Target, DNA polymerase III subunit chi from Rhodoferax sp.: MTAVAFHFNVSDRLNYVCRLLRKAVASGSRIVVTGSTADLVAVDVALWAVSPTDFVTHCLQDASATALAVSSVVLVEDCRPHVDCTVLLNLGPNVPTGFDVFERVIEVVSHDDDERRLARAKWRFYAQAGCPLTQYDLQKAKS

Starting binder: QKKKKKKKIKKAIEKYVKKMMESGDFDMKEFQRFVLENVESEDLSEEEKDDLMWEFYQLGQELVEKLKKKKKKKQ

Predicted starting complex, target first:
């Protein structure tokens, strides 16, 4: 069953996402990232800005078979399983269709009230689907 | 009305967590189901259910952590 983790009260969503991706890749994980085109462009740009010594190989879903096979991060608009990718990072407002083929799903939620409201709806959806759920409160950990 | 329903469910959750932790039968997936069933059975809007589900899961998680901490110190 897919385990879902919510990281909430994140002050800089894009920066936090990039840190999660770097950490996961360093631990040997290969990740699918899904979201709107704007979200994926922002992640792509941010990963390019990473120093040469903290290199994260990534590609879009339409890349060559060779690029897909060697990339640690695959950026897709539509959630799809990818060979050896067991982790999905969802940047979109809704639960992505096909999430349940992954071992883990990560949701990242800023302080924005609309993002928080959407996150709570997603949380209940995952609960209804029977997914184990965990919350990480970045604000609570600091107090 | 919302406050009364919240109090009722909060009490049920606290009782459930304490009982299951004491018996050693606590399972997070079953706790999640218990919270869901209690929230879904109430005549509330979808947004209210979303909010309560989130809040009560956090509450239960915090209570579990407190009880684990207490058990650890007894060693």
């Amino acid at each position: 069953m897919t385990a879902v983790a919510f990281h909430f009260n994140v002050s800089d969503r894009l920066n936090y996402v990039c840190r999660l991706l770097r950490k996961a890749v360093a631990s040997g994980s290969r990740i699918v990232v899904t979201g709107s085109t704007a979200d994926l462009v922002a992640v792509d740009v941010a990963l390019w800005a990473v120093s040469p010594t903290d290199f994260v190989t990534h590609c879009l879903q339409d890349a060559s078979a060779t690029a897909l096979a060697v990339s640690s991060v695959v950026l897709v608009e539509d959630c799809r399983p990818h060979v050896d990718c067991t982790v999905l990072l969802n940047l979109g407002p809704n639960v992505p269709t096909g999430f349940d083929v992954f071992e883990r799903v990560i949701e990242v939620v800023s302080h924005d009230d609309d993002e928080r409201r959407l996150a709570r709806a997603k949380w209940r959806f995952y609960a209804q689907a029977g997914c184990p759920l965990t919350q990480y409160d970045l604000q609570k950990a600091k107090s | 009305q919302k406050k009364k329903k919240k109090k009722k469910i909060k009490k049920a959750i606290e009782k459930y967590v304490k009982k299951m932790m004491e018996s050693g039968d606590f399972d997070m997936k079953e706790f999640q189901r218990f919270v869901l069933e209690n929230v879904e059975s109430e005549d509330l809007s979808e947004e209210e259910k979303d909010d309560l589900m989130w809040e009560f899961y956090q509450l239960g998680q915090e209570l579990v952590e407190k009880l684990k901490k207490k058990k650890k110190k007894k060693q």

The binder's second and third helices lie against a target helix bearing Arg120, Trp123, Arg124 and Gln128, and against neighboring strands bearing Phe6, Phe8, Leu133 and Gln135. All structures and binding changes described here are computed, not measured in the laboratory.

## Mutant 1

With Met53 to Val, the binder gains predicted affinity. Both side chains rest against target Arg124 from helix 3, so a compact one seems sufficient. Binder Gln61 also gains a hydrogen bond to target Gln135. Val53 is kept.

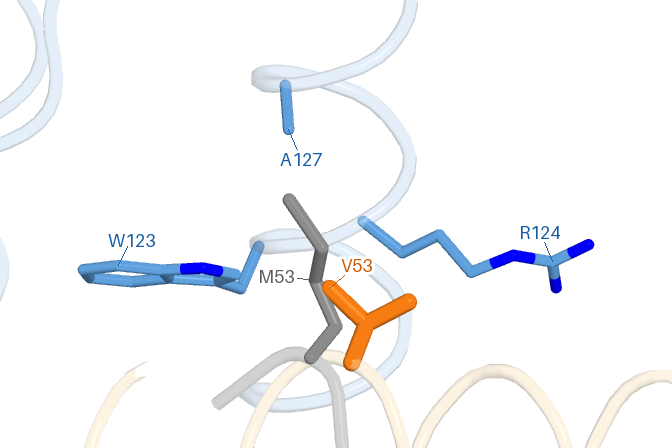
Met53 to Val near target Trp123, Arg124 and Ala127, with the old side chain gray, the new orange and target residues blue. Throughout, dashed lines are the polar contacts of just the one model drawn; the discussion ignores those that don't recur across predictions.

## Mutant 2

When Leu36 to Lys and Glu40 to Asn enter helix 2, predicted affinity falls sharply, and no reliable complex emerges. Leu36 covered target Ala127 and Gln128, while Glu40 paired with Arg124 and hydrogen-bonded to Gln128. Adding positive charge and removing an acid beside an arginine could both hurt.

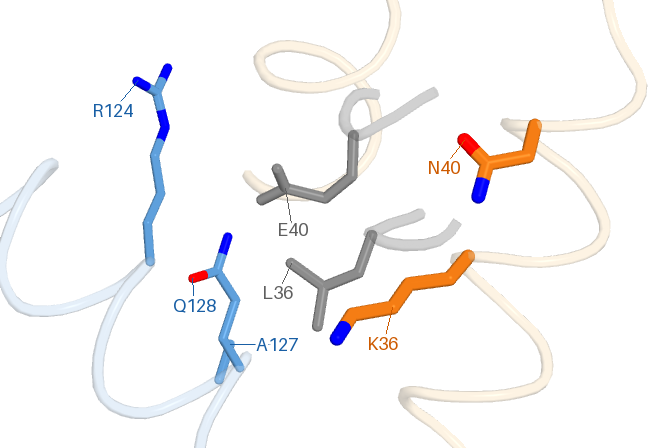
Leu36 to Lys and Glu40 to Asn, with target Arg124, Ala127 and Gln128.

## Mutant 3

With Lys29 to Leu and Glu62 to Ala, modelled association is favored over the best design so far. Lys29 had no steady partner, whereas leucine reaches target Met1 and Pro132, both nonpolar. Position 62 loses only a glancing contact with target Lys140, and binder Gln32 recovers its hold on target Leu133. Both mutations are kept.

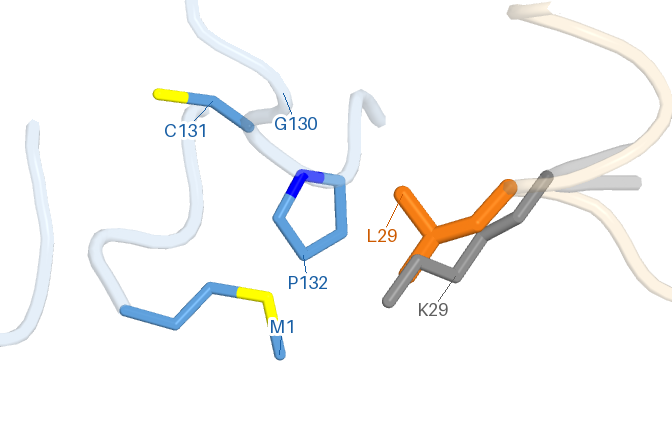
Lys29 to Leu, with target Met1, Gly130, Cys131 and Pro132.

## Mutant 4

Carrying Leu36 to Phe, the binder is expected to bind worse. The ring trades target Ala127 for Arg124, and binder Glu40 loses its hydrogen bond to target Gln128, suggesting crowding. Leu36 stays.

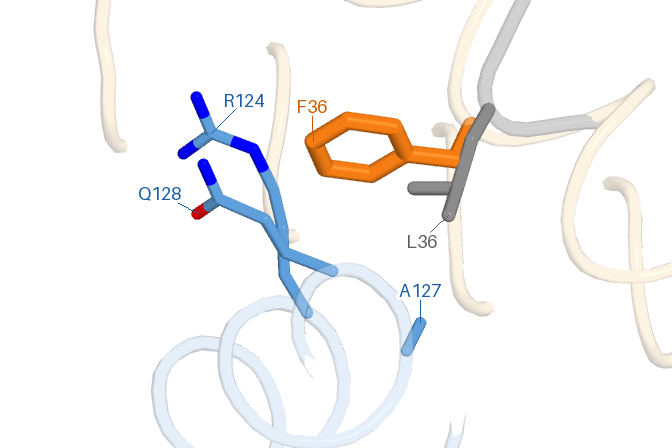
Leu36 to Phe, with target Arg124, Ala127 and Gln128.

## Mutant 5

Leu36 to Ile, Glu40 to Asp, Lys49 to Glu and Asp51 to Trp together cost much predicted affinity, leaving the binder's placement uncertain. The shorter acid at 40 may not reach target Arg124, and tryptophan cannot keep Asp51's salt bridge to target Arg120, but no single cause is isolated.

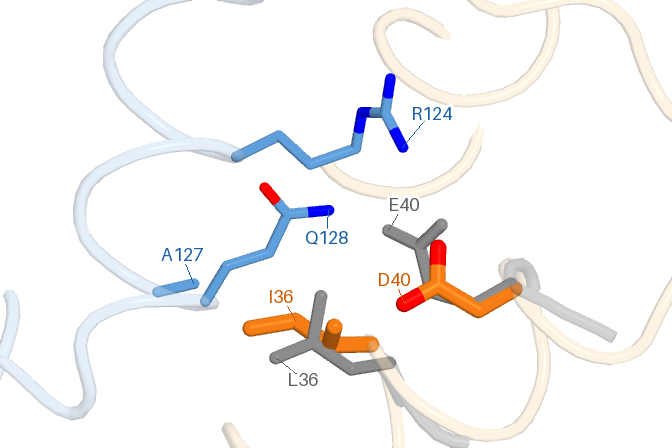
Leu36 to Ile and Glu40 to Asp, overlaid on the earlier pose, with target Arg124, Ala127 and Gln128.

## Mutant 6

On introducing Leu29 to Ile, Gln32 to Leu, Glu40 to Met and Lys49 to Trp, computed affinity drops steeply, with no dependable docking. Gln32 hydrogen-bonded to the target backbone at Cys131 and Leu133, and Glu40 paired with target Arg124. Their nonpolar replacements can do neither, which may explain the loss.

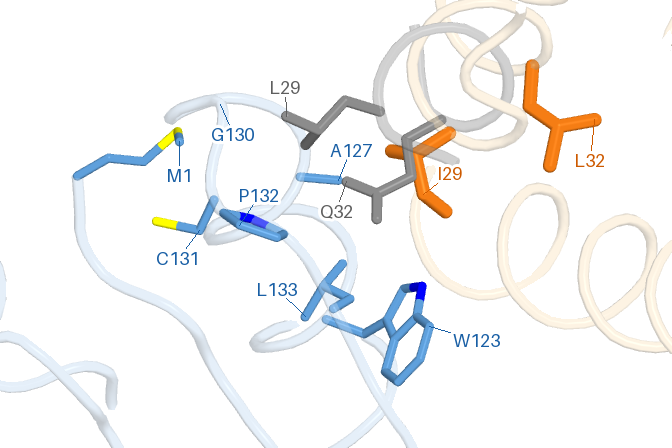
Leu29 to Ile and Gln32 to Leu, overlaid on the earlier pose, with target Met1, Trp123, Ala127 and Gly130 through Leu133.

## Mutant 7

With Leu29 to Ser and Gln58 to Glu, predicted association is less favorable than for the best design so far. Small, polar serine abandons target Met1 and Pro132, and binder Gln32 loses its bond to target Cys131. In helix 3, Glu58 only grazes target Gln135, to which Gln58 hydrogen-bonded. Either mutation could be responsible.

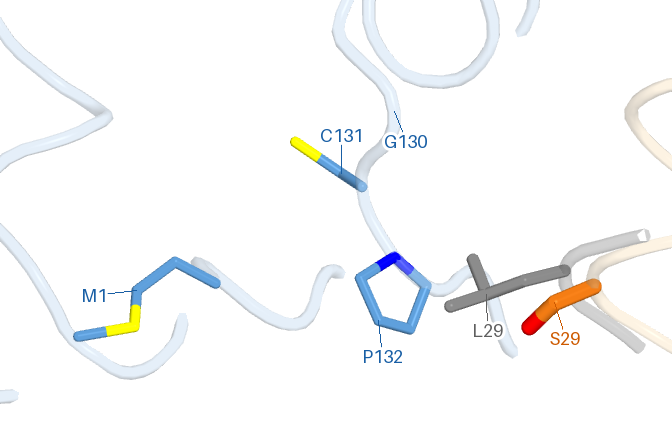
Leu29 to Ser, with target Met1, Gly130, Cys131 and Pro132.

## Mutant 8

Given Val53 to Ala and Gln58 to Leu, the binder is predicted to bind worse. Alanine hardly reaches target Arg124, leucine replaces the hydrogen bond to target Gln135 with simple packing, and binder Leu29 leaves target Met1. In this setting the pair appears to loosen the fit.

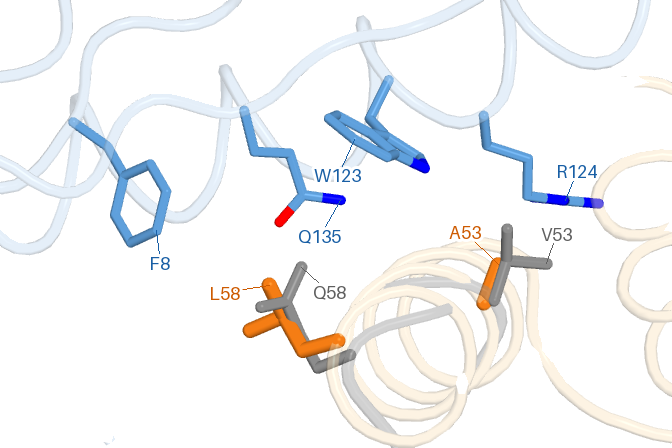
Val53 to Ala and Gln58 to Leu, with target Phe8, Trp123, Arg124 and Gln135.

## Mutant 9

As a result of Glu46 to Trp and Gln58 to Phe, much predicted affinity is lost, and the binding mode is unresolved. Neither aromatic residue can reproduce its predecessor's interaction: Glu46's salt bridge to target Arg124 or Gln58's hydrogen bond to target Gln135.

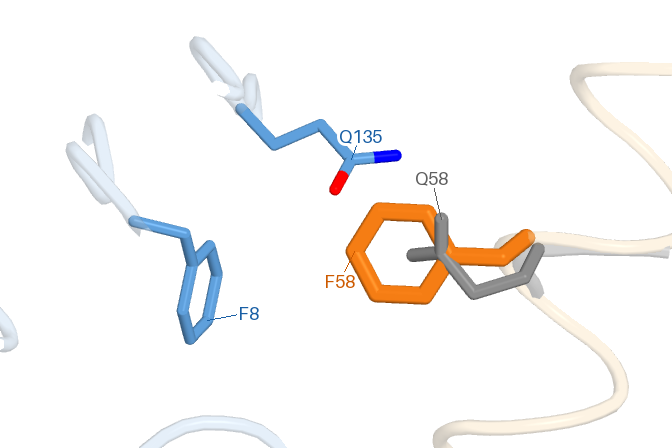
Gln58 to Phe, overlaid on the earlier pose, with target Phe8 and Gln135.

## Mutant 10

When the binder takes Gln32 to Glu and Glu47 to Gln, modelled affinity plunges and no convincing complex forms. Glu47 only brushed target Arg117, so suspicion falls on position 32. Unlike glutamine, charged glutamate cannot donate a hydrogen bond to the target backbone.

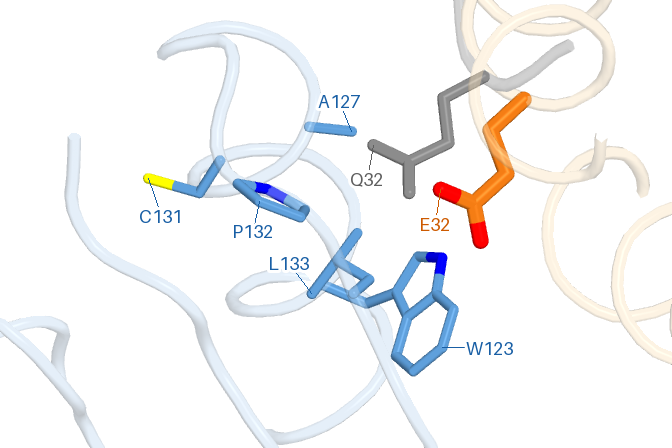
Gln32 to Glu, overlaid on the earlier pose, with target Trp123, Ala127, Cys131, Pro132 and Leu133.

## Mutant 11

With Glu47 to Lys, Lys49 to Arg, Asp51 to Glu and Trp54 to Glu, computed association is strongly disfavored, and the pose is unreliable. Trp54 nestled among target Phe8, Arg120 and Trp123. Putting a charge into this largely aromatic site is a likely cause, though not an isolated one.

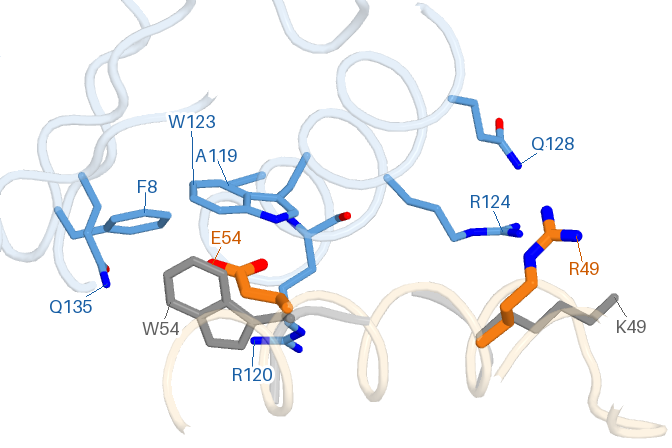
Trp54 to Glu and Lys49 to Arg, overlaid on the earlier pose, with target Phe8, Ala119, Arg120, Trp123, Arg124, Gln128 and Gln135.

## Mutant 12

Bearing Glu46 to Ala, Glu47 to Leu, Val53 to Thr and Gln58 to Phe, the binder is expected to bind far worse and cannot be placed with confidence. As in mutant 9, an acidic partner of target Arg124 disappears while a ring arrives beside target Gln135, so these effects remain entangled.

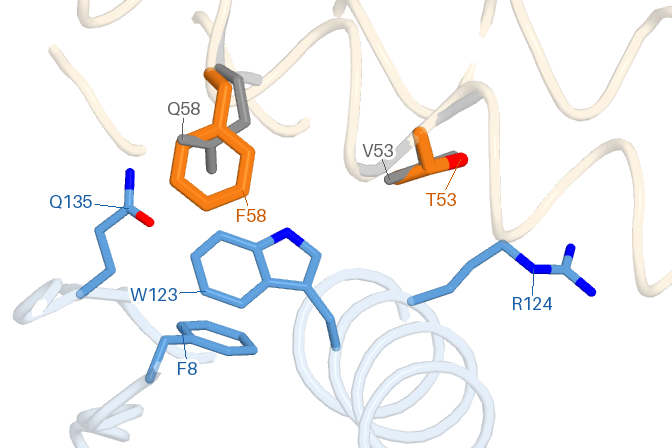
Gln58 to Phe and Val53 to Thr, overlaid on the earlier pose, with target Phe8, Trp123, Arg124 and Gln135.

## Mutant 13

Asp50 to Trp and Gln58 to Tyr bring a large loss of predicted affinity. Trp50 gives up a salt bridge to target Arg124 and spreads across Trp123, Arg124, Ala127 and Gln128, while Tyr58 reaches target Gln135, Asp137 and Lys140. Binder Leu36 loses Ala127 and Gln128, so the new bulk seems to displace helix 2.

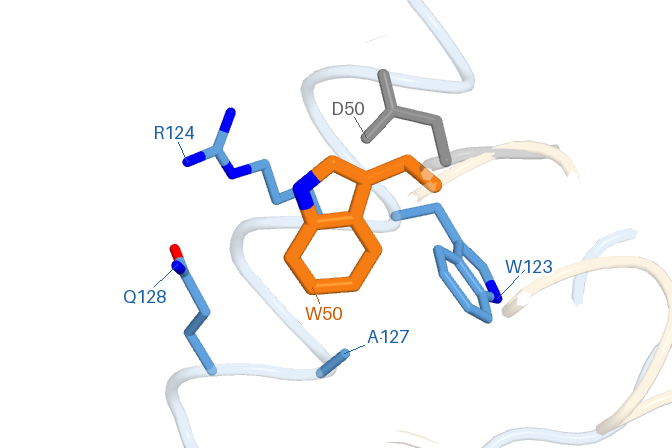
Asp50 to Trp, with the old binder overlaid on the new pose, beside target Trp123, Arg124, Ala127 and Gln128.

## Mutant 14

When Lys2 to Val, Tyr57 to Gly, Gln58 to Leu and Ala62 to Gln are combined, predicted affinity rises. Positions 2 and 62 make no steady contact. Gly57 surrenders tyrosine's packing against target Trp123 and its bond to the Leu133 backbone, but Leu58 now meets target Phe8 and Gln135, and binder Trp54 reaches target Phe6. Binder residues 54, 58 and 61 all form hydrogen bonds with target Gln135 that involve backbone atoms.

Leu58 also appeared in mutant 8, so context seems to matter: removing the tyrosine may let helix 3 settle closer. All four mutations are kept.

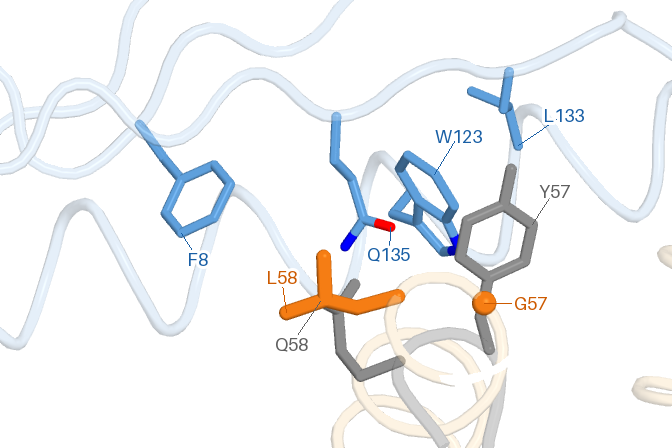
Gln58 to Leu and Tyr57 to Gly, with target Phe8, Trp123, Leu133 and Gln135.

## Mutant 15

With Leu36 to Lys, Glu40 to Pro, Glu47 to Tyr and Leu58 to Tyr, modelled association is far less favorable, with no trustworthy pose. Proline removes an acid from target Arg124 and may distort helix 2, while both leucines that covered the target become more polar. Any of these could contribute.

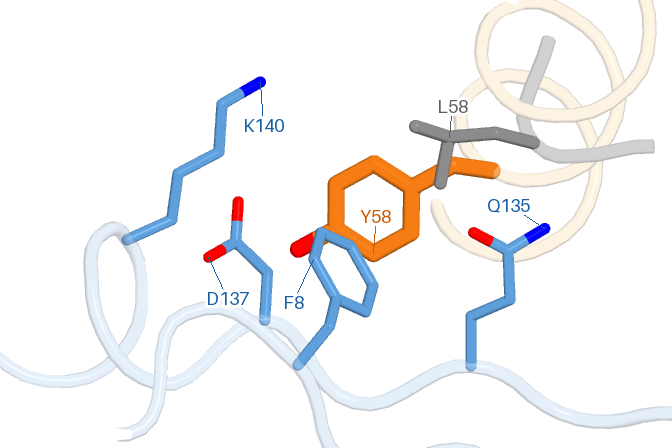
Leu58 to Tyr, with target Phe8, Gln135, Asp137 and Lys140.

## Mutant 16

With Gln32 to Asn and Asp51 to Trp in place, the binder is predicted to bind about the same. The shorter amide only skims target Cys131 and Leu133, and Trp51 lies against target Arg120 without a salt bridge. Binder Gln61 gains contact with target Thr134, but the contacts do not clearly explain the tolerance. Neither mutation is kept.

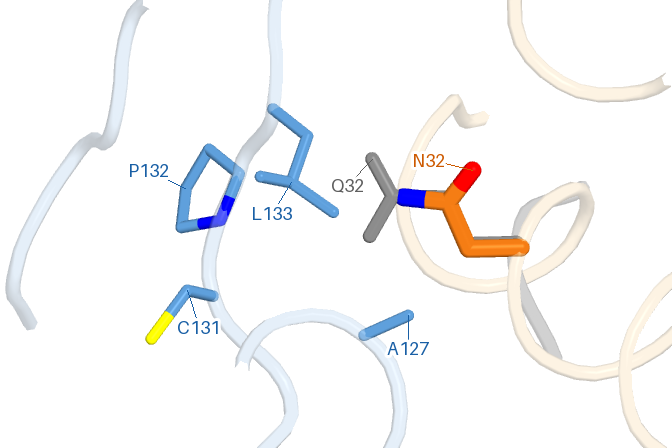
Gln32 to Asn, with target Ala127, Cys131, Pro132 and Leu133.

## Mutant 17

As a result of Asp51 to Glu and Val53 to Ala, predicted affinity is gained. Glu51 leans on target Arg120 without the former salt bridge. Ala53 touches target Trp123 as well as Arg124, while binder Trp54 adds target Ala119 and Gln61 adds target Thr134. Unlike in mutant 8, alanine may now allow a closer approach because Tyr57 is gone. Both mutations are kept.

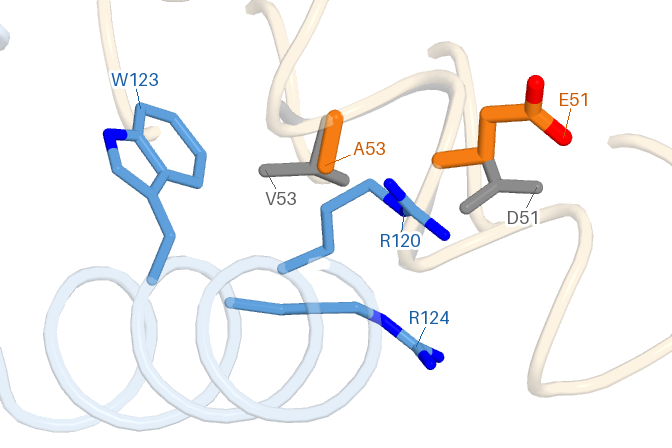
Val53 to Ala and Asp51 to Glu, with target Arg120, Trp123 and Arg124.

## What the target favors

Mutant 17 is the best design overall, with a confidently modelled interface and far better predicted binding than the start.

Its sequence: QVKKKKKKIKKAIEKYVKKMMESGDFDMLEFQRFVLENVESEDLSEEEKDELAWEFGLLGQQLVEKLKKKKKKKQ

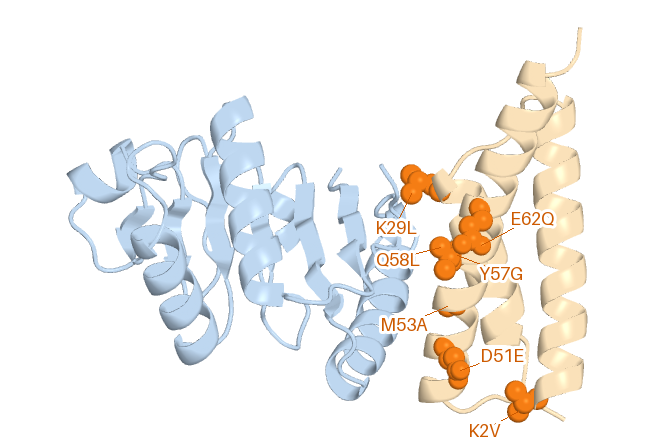
The whole final complex, with the target pale blue, the binder pale orange and side chains that differ from the start as orange spheres.

The predictions favor acids at binder positions 40, 46 and 50 around target Arg124, and tryptophan at 54 among target Phe6, Phe8 and Trp123. Leucine suits position 29 beside target Pro132 and position 36 over target Ala127 and Gln128. An amide suits position 32, where glutamine bonds to the target backbone. Small residues at 53 and 57 work in combination with Leu58 and Gln61 against the target's Gln135 strand, while position 51 tolerates losing its salt bridge.

The predictions argue against removing Arg124's acidic partners, placing charge at 32, 36 or 54, and putting aromatic rings at 36, 50 or 58. Of these warnings, only phenylalanine at 36 rests on a single mutation; the others are inferred from combinations.